# A minibinder against 3-isopropylmalate dehydratase

Our target is 3-isopropylmalate dehydratase, and our binder is a small helical protein of 78 residues.

Target sequence: MSKGAKTITGRVYVLGDNIDTDLIIPAQYLNLVPTIPAEYRKLGSYALRGLPSKFAPFVRRGKEKSDYPVIVAGRNFGCGSSREHAPIALGAAGVKAVVAESYARIFFRNAVATGELYPVEVGARICEKVKTGDEVEIDLSGNKMKLVSSGKSFDLKPIGAVAPVVEAGGLFAYARSTGMIKKAKKAVKKAPAAKKSTAKKQQKCCCCCN

Starting binder: DEEEIIKKLVEEIISLLKKYAPNYEDYTKEEIERLKKLLYEKIKENHERAIDFIKVVKKLGEDINIYVLEKMVLEDYN

This is the structural model for those sequences.
Amino acid sequence: MSKGAKTITGRVYVLGDNIDTDLIIPAQYLNLVPTIPAEYRKLGSYALRGLPSKFAPFVRRGKEKSDYPVIVAGRNFGCGSSREHAPIALGAAGVKAVVAESYARIFFRNAVATGELYPVEVGARICEKVKTGDEVEIDLSGNKMKLVSSGKSFDLKPIGAVAPVVEAGGLFAYARSTGMIKKAKKAVKKAPAAKKSTAKKQQKCCCCCN
Amino acid sequence: DEEEIIKKLVEEIISLLKKYAPNYEDYTKEEIERLKKLLYEKIKENHERAIDFIKVVKKLGEDINIYVLEKMVLEDYN
Repeated sequence: MSKGAKTITGRVYVLGDNIDTDLIIPAQYLNLVPTIPAEYRKLGSYALRGLPSKFAPFVRRGKEKSDYPVIVAGRNFGCGSSREHAPIALGAAGVKAVVAESYARIFFRNAVATGELYPVEVGARICEKVKTGDEVEIDLSGNKMKLVSSGKSFDLKPIGAVAPVVEAGGLFAYARSTGMIKKAKKAVKKAPAAKKSTAKKQQKCCCCCN
Repeated sequence: DEEEIIKKLVEEIISLLKKYAPNYEDYTKEEIERLKKLLYEKIKENHERAIDFIKVVKKLGEDINIYVLEKMVLEDYN
């Protein structure tokens, strides 16, 4: 649906290494059902609520959205629990992208599958080179993040095939937009002829799914 | 009977979710029962939906999770 967010702009919230899913969304909120709109918004209001009090609030009291559409982090972002609530809470809070040195595998997959945010990788240790509140511009096509105040630019790893999945709004929306799961009339399979019994002679039918 | 057939189709879909979703063991009983209820209602309306749901889960493989599947069920048939 979206035309593609080739450029993401906004203020960054800077974190370090090993930001686990309990920091991102405390376990007491995992009973919220993300497919219920009011509960989705509530998950957003609790994003990063597990952080120590020394951190500035990610989502201000009384708000459902963060002032920070970009998170910059170090290694192993999203480690710990494998629950989908972590990327969902961040997306619900308005996060468009995380730029991290590395991700826990399940967090990365869940972020892409749900379409909640772009999980961007960076090779350099940029979480020590920017600070919370800095304004950045992320060019996903050019693989750059630019610090607006200085014009300083950081190279990002190519996001590749992940971009169109997130842009579509997640794996199901992407699969539908590319025809992989359209109705039987589209060639998810080979059987154009609709017959009563199975197409034994055409065995490539709508069931010729791998 | 029809009710039993639909229940078996729902259980097949849940079995596939269990087979593919890497984090299946983290799902609560309440989450699984919610999905079963949604699947049952949608398949009861049109039994061919079960075939489509099975195909989607198989196609997505290890990238499937319960919330992607719930979104599919809720959005695709409104």

Every structure and binding effect here is inferred by computation, not observed.

Let's see how the binder sits. Its Asn23, Asp26, Tyr27 and Glu31 meet the target's polar Ser82, Arg83 and Glu84. Its fourth helix runs from target Thr35 across to Phe172, while its third helix and the following loop reach target Arg109, Leu171, Met180 and Ile181.

Each variant is built on the best design so far, which we call the template. Replacements are always in the binder.

## The loop after helix 3

We begin with Glu62Phe. The glutamate hydrogen-bonds to target Arg109 through its backbone. With Glu62Phe in place, the binder is predicted to outbind the starting design, so this becomes our template. Phe62 settles against target Leu171 and the pose shifts, letting the binder's Tyr67 hydrogen-bond to target Glu84 and Glu116. A ring probably suits the greasy leucine surface better than a charge does.

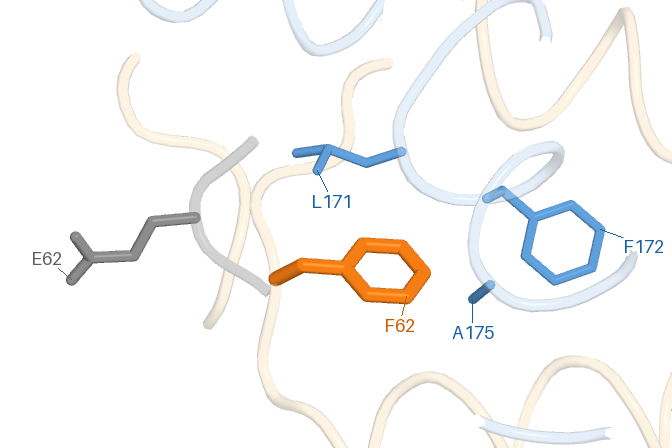
Glu62Phe near target Leu171 and Phe172, with the old side chain gray, the new one orange and target residues blue. These views use one predicted model apiece and draw its polar contacts as dashes; some don't hold up in repeat predictions, and the text doesn't count them.

## Around target Arg83 and Thr35

Next comes Asn23Ile + Leu60Val. Asn23 hydrogen-bonds to target Ser82 and Glu84, while Leu60 grazes target Ala175 and Met180. Predicted binding after this pair is far worse than the template's, and no reliable pose emerges. Isoleucine cannot make the amide's hydrogen bonds, a plausible cause, though the valine may contribute.

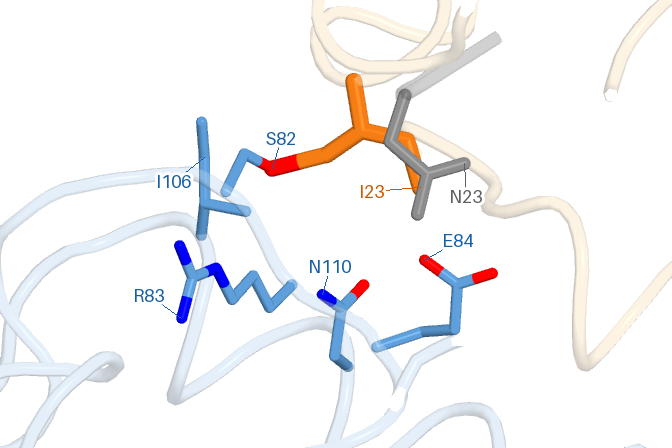
Asn23Ile beside target Ser82, Arg83 and Glu84.

In Tyr27Ala + Glu70His, the tyrosine lies against target Glu84 and hydrogen-bonds to it, and the glutamate does likewise with target Thr35. When these enter the template, modelled binding declines sharply. The binder finds no dependable placement, and either loss could be responsible.

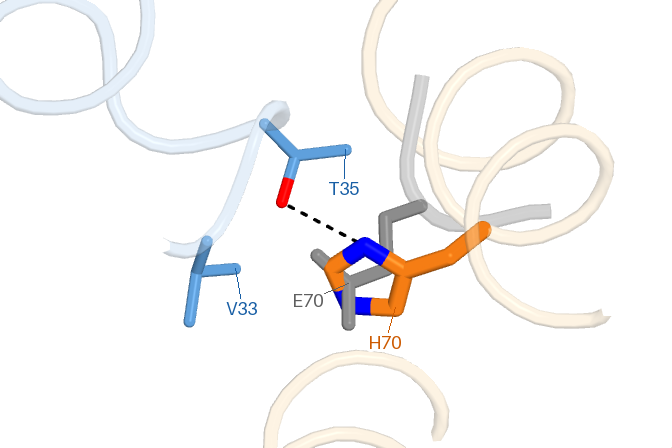
Glu70His near target Val33 and Thr35.

Now take Glu70Tyr alone, again replacing the partner of target Thr35. With it in place, the binder is expected to underperform the template badly. There is no trustworthy pose to inspect, but the edit is isolated: a bulky ring seems a poor substitute for the carboxylate that accepts this hydrogen bond.

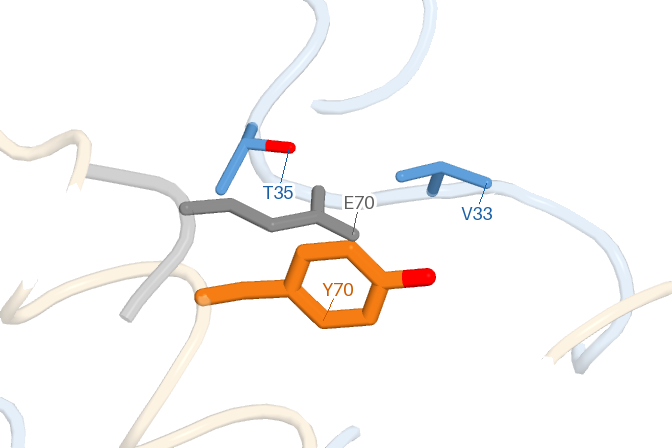
Glu70Tyr near target Val33 and Thr35.

Glu31Phe replaces the residue that forms a salt bridge with target Arg83. Computed binding afterwards is much worse than the template's, with no convincing pose. Phenylalanine cannot balance the arginine's charge, which likely matters.

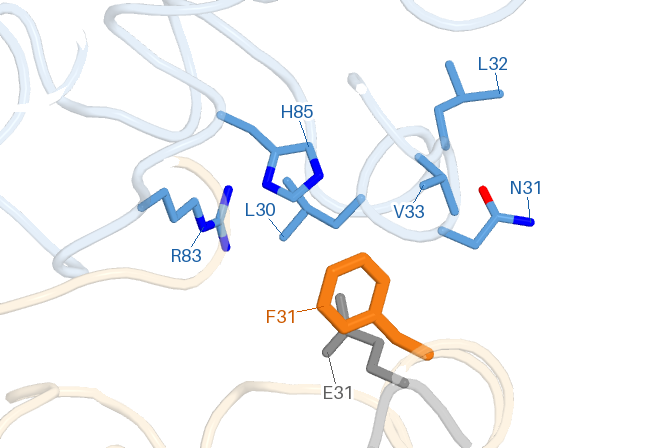
Glu31Phe with target Val33, Arg83 and His85.

Consider Glu2Leu + Arg34Tyr + Glu48Tyr + Asp52Thr. Only Arg34 has a steady contact, against target Val33. When the set is introduced, predicted binding falls steeply and the placement becomes uncertain. Arg34 is the natural suspect, but trading away acidic residues for less polar ones could also affect the binder itself.

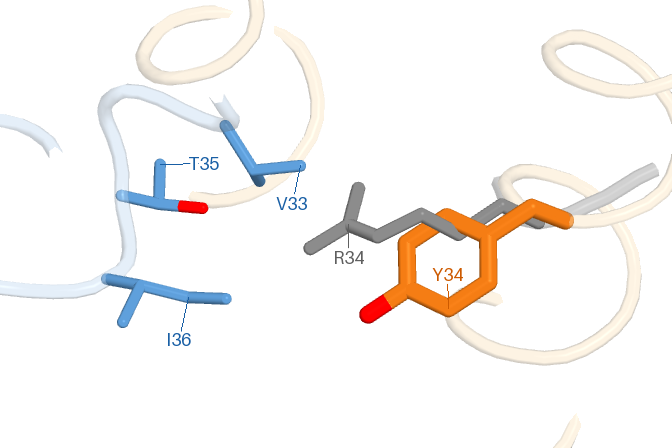
Arg34Tyr, overlaid on the earlier pose, near target Val33, Thr35 and Ile36.

Glu31Leu returns to the salt bridge with target Arg83. With leucine in place, the binder is predicted to fall far short of the template. Leu31 makes no lasting contact, the pose moves, and the binder's Asn23 and Asp26 lose their hydrogen bonds to target Ser82. Together with the phenylalanine result, this suggests that the salt bridge steadies the whole polar patch.

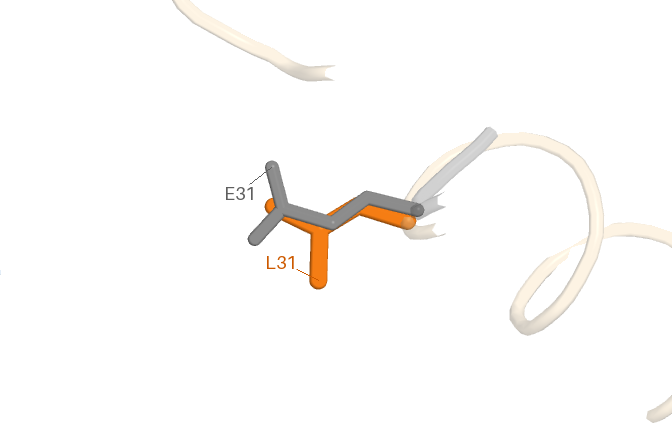
Glu31Leu, with the old binder overlaid on the new pose and no target residue near enough to draw.

## Helices 3 and 4 and the supporting fold

Here is His47Ile + Phe53Leu + Tyr67Asn + Glu70Asn. His47 has no steady partner, Phe53 rests on target Phe172, and Glu70 bonds to target Thr35. Tyr67 nestles among target Pro34, Thr35, Glu84, Ile88 and Thr114. Modelled binding after these replacements is far below the template's, without a credible pose. Shrinking both aromatics probably sacrifices packing, although we cannot separate that from the loss of Glu70.

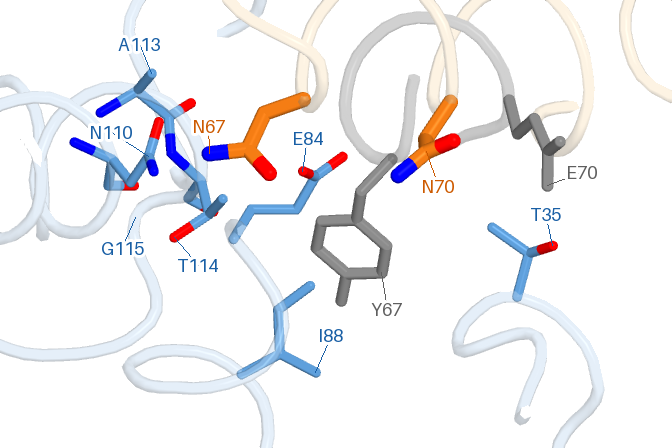
Tyr67Asn and Glu70Asn, overlaid on the earlier pose, near target Thr35, Glu84 and Ile88.

Lys8Arg + His47Asn changes residues with no steady hold on the target. When they are introduced, predicted binding improves, and both stay in the template. Neither new side chain makes a lasting contact, though the binder's Met72 now meets target Ile181. The contacts do not really explain the gain.

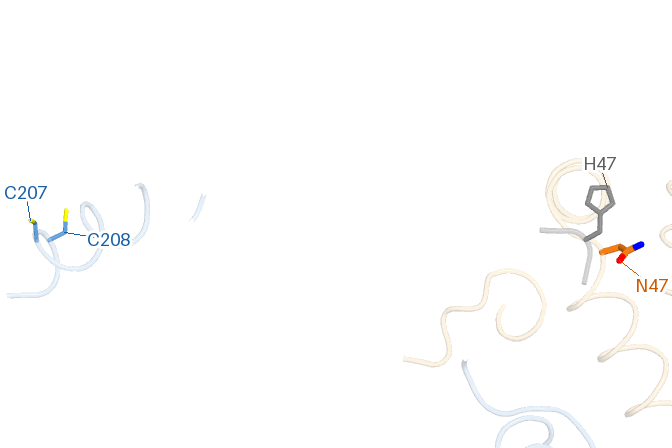
His47Asn near target Cys207 and Cys208.

In Leu9Lys + Asp52Glu, Leu9 is off the interface and Asp52 leans on target Ile181. With these in place, the binder is expected to roughly match the template, which we keep unchanged. Glu52 retains the contact. As the pose shifts, the binder's Arg49 reaches target Lys182 and Ala184, while its Pro22 leaves target Arg109 and its Val56 leaves target Phe172. The gains and losses may simply cancel.

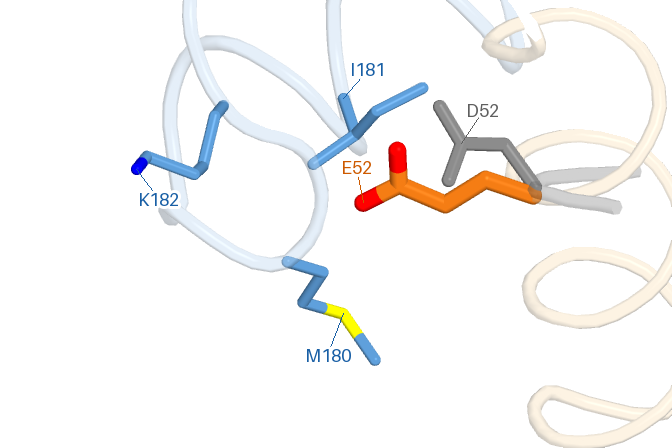
Asp52Glu beside target Met180, Ile181 and Lys182.

## Around target Glu84

Next is Tyr27Arg + Arg34His + Asn65Asp + Tyr77Gln. Tyr27 and Asn65 both touch target Glu84, Arg34 touches target Val33, and Tyr77 touches target Arg176. Computed binding afterwards is far worse than the template's, and no pose is dependable. Asp65 would put a negative charge beside the target's glutamate, which is one possible cause among several.

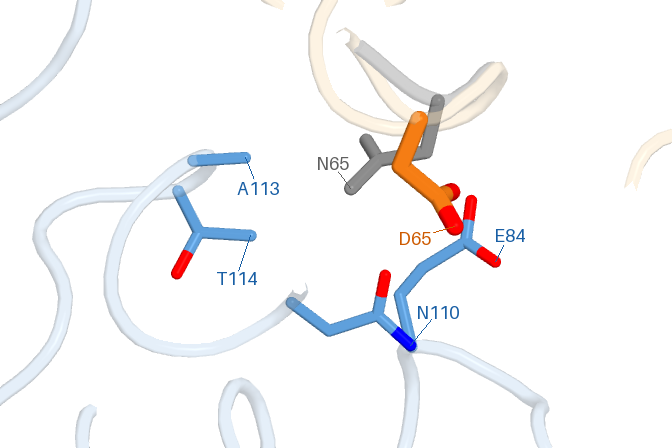
Asn65Asp, overlaid on the earlier pose, near target Glu84 and Asn110.

Then we have Pro22Thr + Glu31Asp + Tyr67Gln + Glu75Lys. Pro22 sits on target Ile106 and Arg109, Glu31 pairs with target Arg83, Tyr67 lies between target Pro34 and Glu84, and Glu75 has no steady partner. When these are introduced, predicted binding drops heavily, leaving no reliable placement. Aspartate keeps the charge but may lack the reach, and glutamine lacks tyrosine's broad face. Neither idea is tested separately.

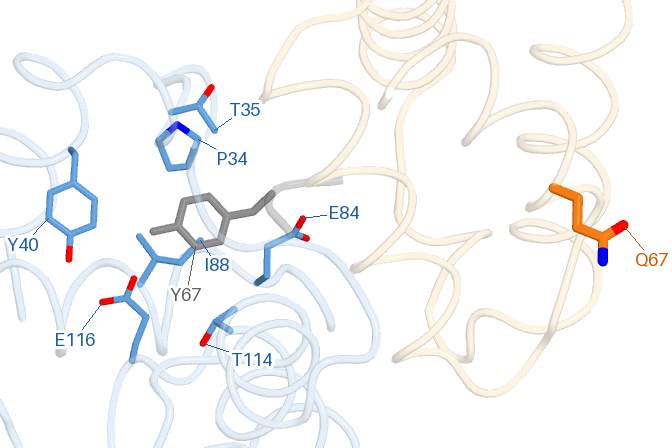
Tyr67Gln, overlaid on the earlier pose, among target Pro34, Thr35, Glu84 and Ile88.

## Facing target Leu171, Met180 and Arg109

Now consider Leu9Lys + Ile43Gly + Leu60Gln + Ile64Thr. Leu9 and Ile43 have no steady contacts, Leu60 lies on target Leu171 and Met180, and Ile64 brushes target Leu171. With this set in place, the binder is predicted to outbind the template, and all four replacements carry forward. Gln60 keeps the contact with target Met180, while Lys9, Gly43 and Thr64 make no lasting ones. The binder shifts, bringing its Phe53 onto target Leu171, Tyr27 onto target Arg83 and Arg49 onto target Ala184. That reseating may be the benefit, but no single replacement earns the credit.

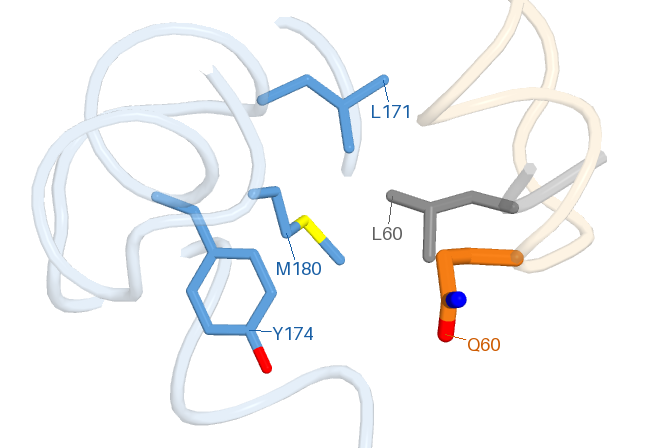
Leu60Gln near target Leu171, Tyr174 and Met180.

In Glu45Thr + Gly61Asp, Glu45 just reaches target Lys185, and the Gly61 backbone hydrogen-bonds to target Arg109. Modelled binding after this pair is much worse than the template's, with no settled pose. Glycine allows backbone shapes that other residues resist, so even an acid offered to the arginine might distort this turn.

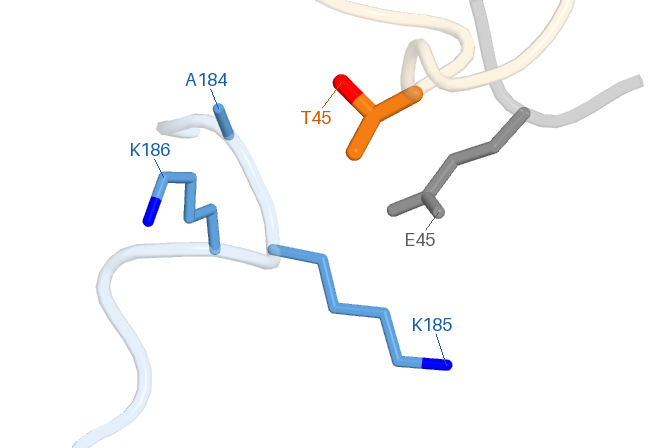
Glu45Thr, overlaid on the earlier pose, near target Ala184, Lys185 and Lys186.

Take Tyr40Met + Gly61Gln + Ile66Asn + Met72Phe. Tyr40 has no steady contact, Gly61 bonds to target Arg109, Ile66 skims target Glu84, and Met72 rests on target Phe172. When these are introduced, expected binding declines greatly. Phe72 stays on target Phe172 and Asn66 gains a backbone hydrogen bond to target Glu84, but Gln61 only grazes target Arg109. This again points toward the glycine, though it never changes alone.

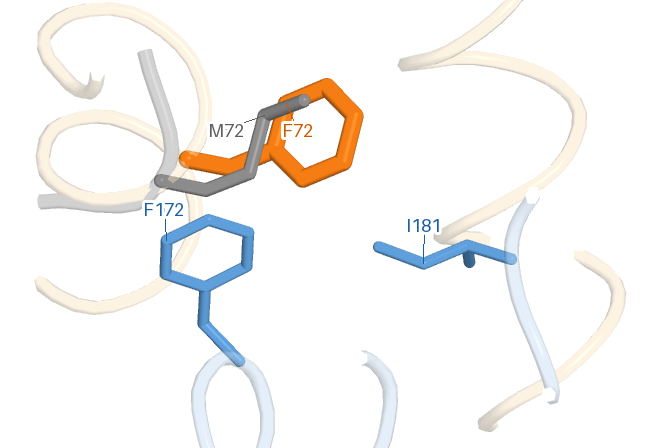
Met72Phe beside target Phe172 and Ile181.

Next comes Glu41Tyr + Val56Phe + Asn65Lys + Glu70Val. Glu41 brushes target Cys206 and Val56 contacts target Met180. Asn65 touches target Glu84 and hydrogen-bonds to target Asn110, while Glu70 bonds to target Thr35. With these in place, the binder is predicted to trail the template by a wide margin, and its position is unresolved. Valine cannot keep the Thr35 bond, and Phe56 may crowd the interface.

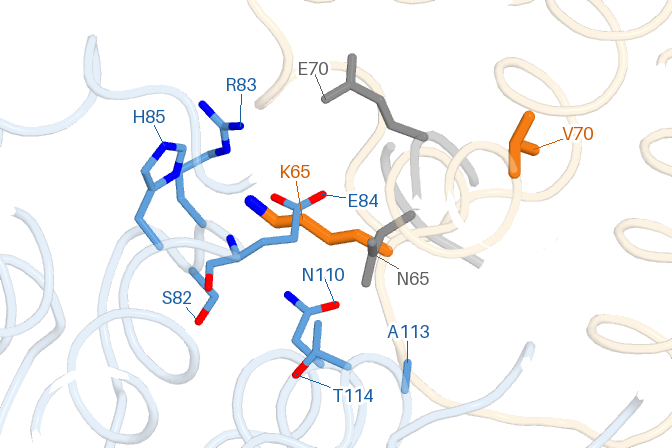
Asn65Lys and Glu70Val, overlaid on the earlier pose, near target Glu84 and Asn110.

In Ile5Glu + Arg49Asn + Ile51Lys + Ile66Leu, Arg49 lies against target Ala184, Ile66 skims target Glu84, and the other isoleucines make no steady contact. Computed binding afterwards is worse than the template's. Leu66 gains a backbone hydrogen bond to target Glu84, but Asn49 only brushes target Lys182, and the binder's Tyr27 and Tyr77 leave target Arg83 and Ala184 respectively. The lost packing may outweigh the gains, and charges replacing isoleucines could also unsettle the fold.

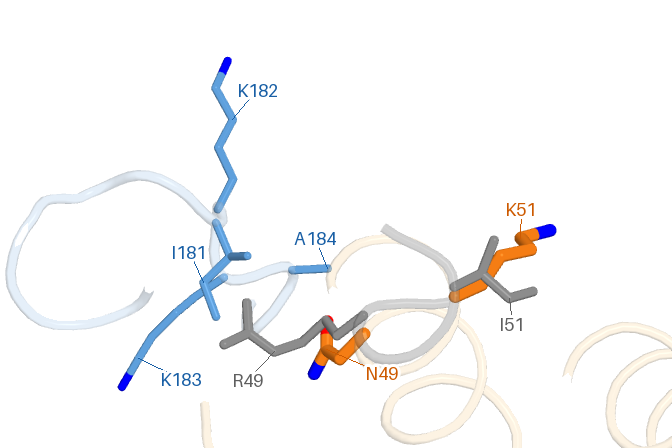
Arg49Asn and Ile51Lys near target Ile181, Lys182 and Ala184.

Consider Gln60Arg + Phe62Trp. Gln60 touches target Met180, and Phe62 touches target Val165 and Leu171. When the pair is introduced, predicted binding declines. Arg60 stays on target Met180, while Trp62 lies against target Leu171, Tyr174 and Met180, away from Val165, in a shifted pose. The larger side chains may fit less comfortably, but the contacts do not settle why.

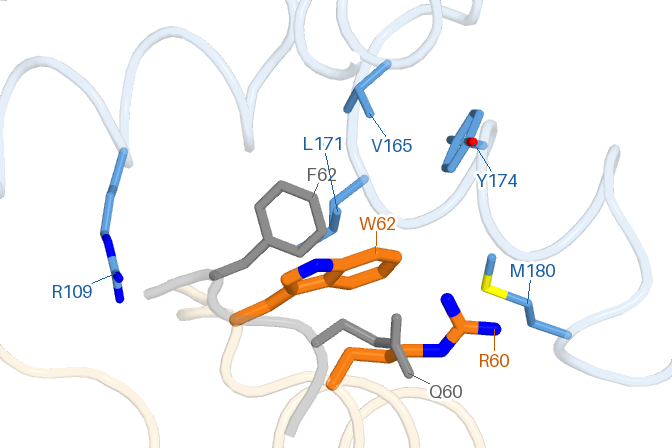
Phe62Trp and Gln60Arg near target Val165, Leu171, Tyr174 and Met180.

## The whole interface

The best design carries Lys8Arg + Leu9Lys + Ile43Gly + His47Asn + Leu60Gln + Glu62Phe + Ile64Thr. It is predicted to bind far better than the start, with a confidently modelled interface.

Final binder: DEEEIIKRKVEEIISLLKKYAPNYEDYTKEEIERLKKLLYEKGKENNERAIDFIKVVKKQGFDTNIYVLEKMVLEDYN

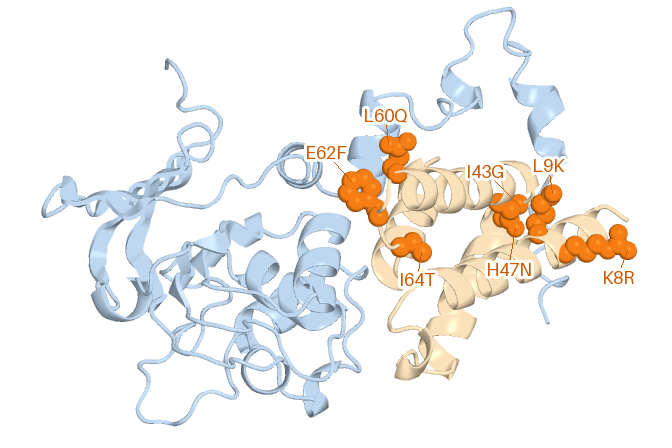
The final complex, with the target pale blue, the binder pale orange and the changed side chains as orange spheres.

So what does this target want? The predictions favor polar anchors on one side and hydrophobic packing on the other. The clearest evidence is for the binder's Glu31 paired with target Arg83, Glu70 hydrogen-bonded to target Thr35, and Phe62 against target Leu171.

With less certainty, because their replacements come in groups, they favor keeping the binder's Asn23, Tyr27 and Asn65 as hydrogen-bonding side chains around target Glu84, with the Tyr67 ring between that residue and target Pro34. Binder Gly61 appears to suit the turn where it and Asp63 engage target Arg109. Binder Phe53, Val56 and Met72 supply nonpolar cover for target Leu171, Phe172 and Met180, and position 60 tolerates glutamine.

The predictions disfavor hydrophobic replacements for the acidic anchors, small polar residues at binder position 67, a side chain at 61, and enlarging 60 and 62 together.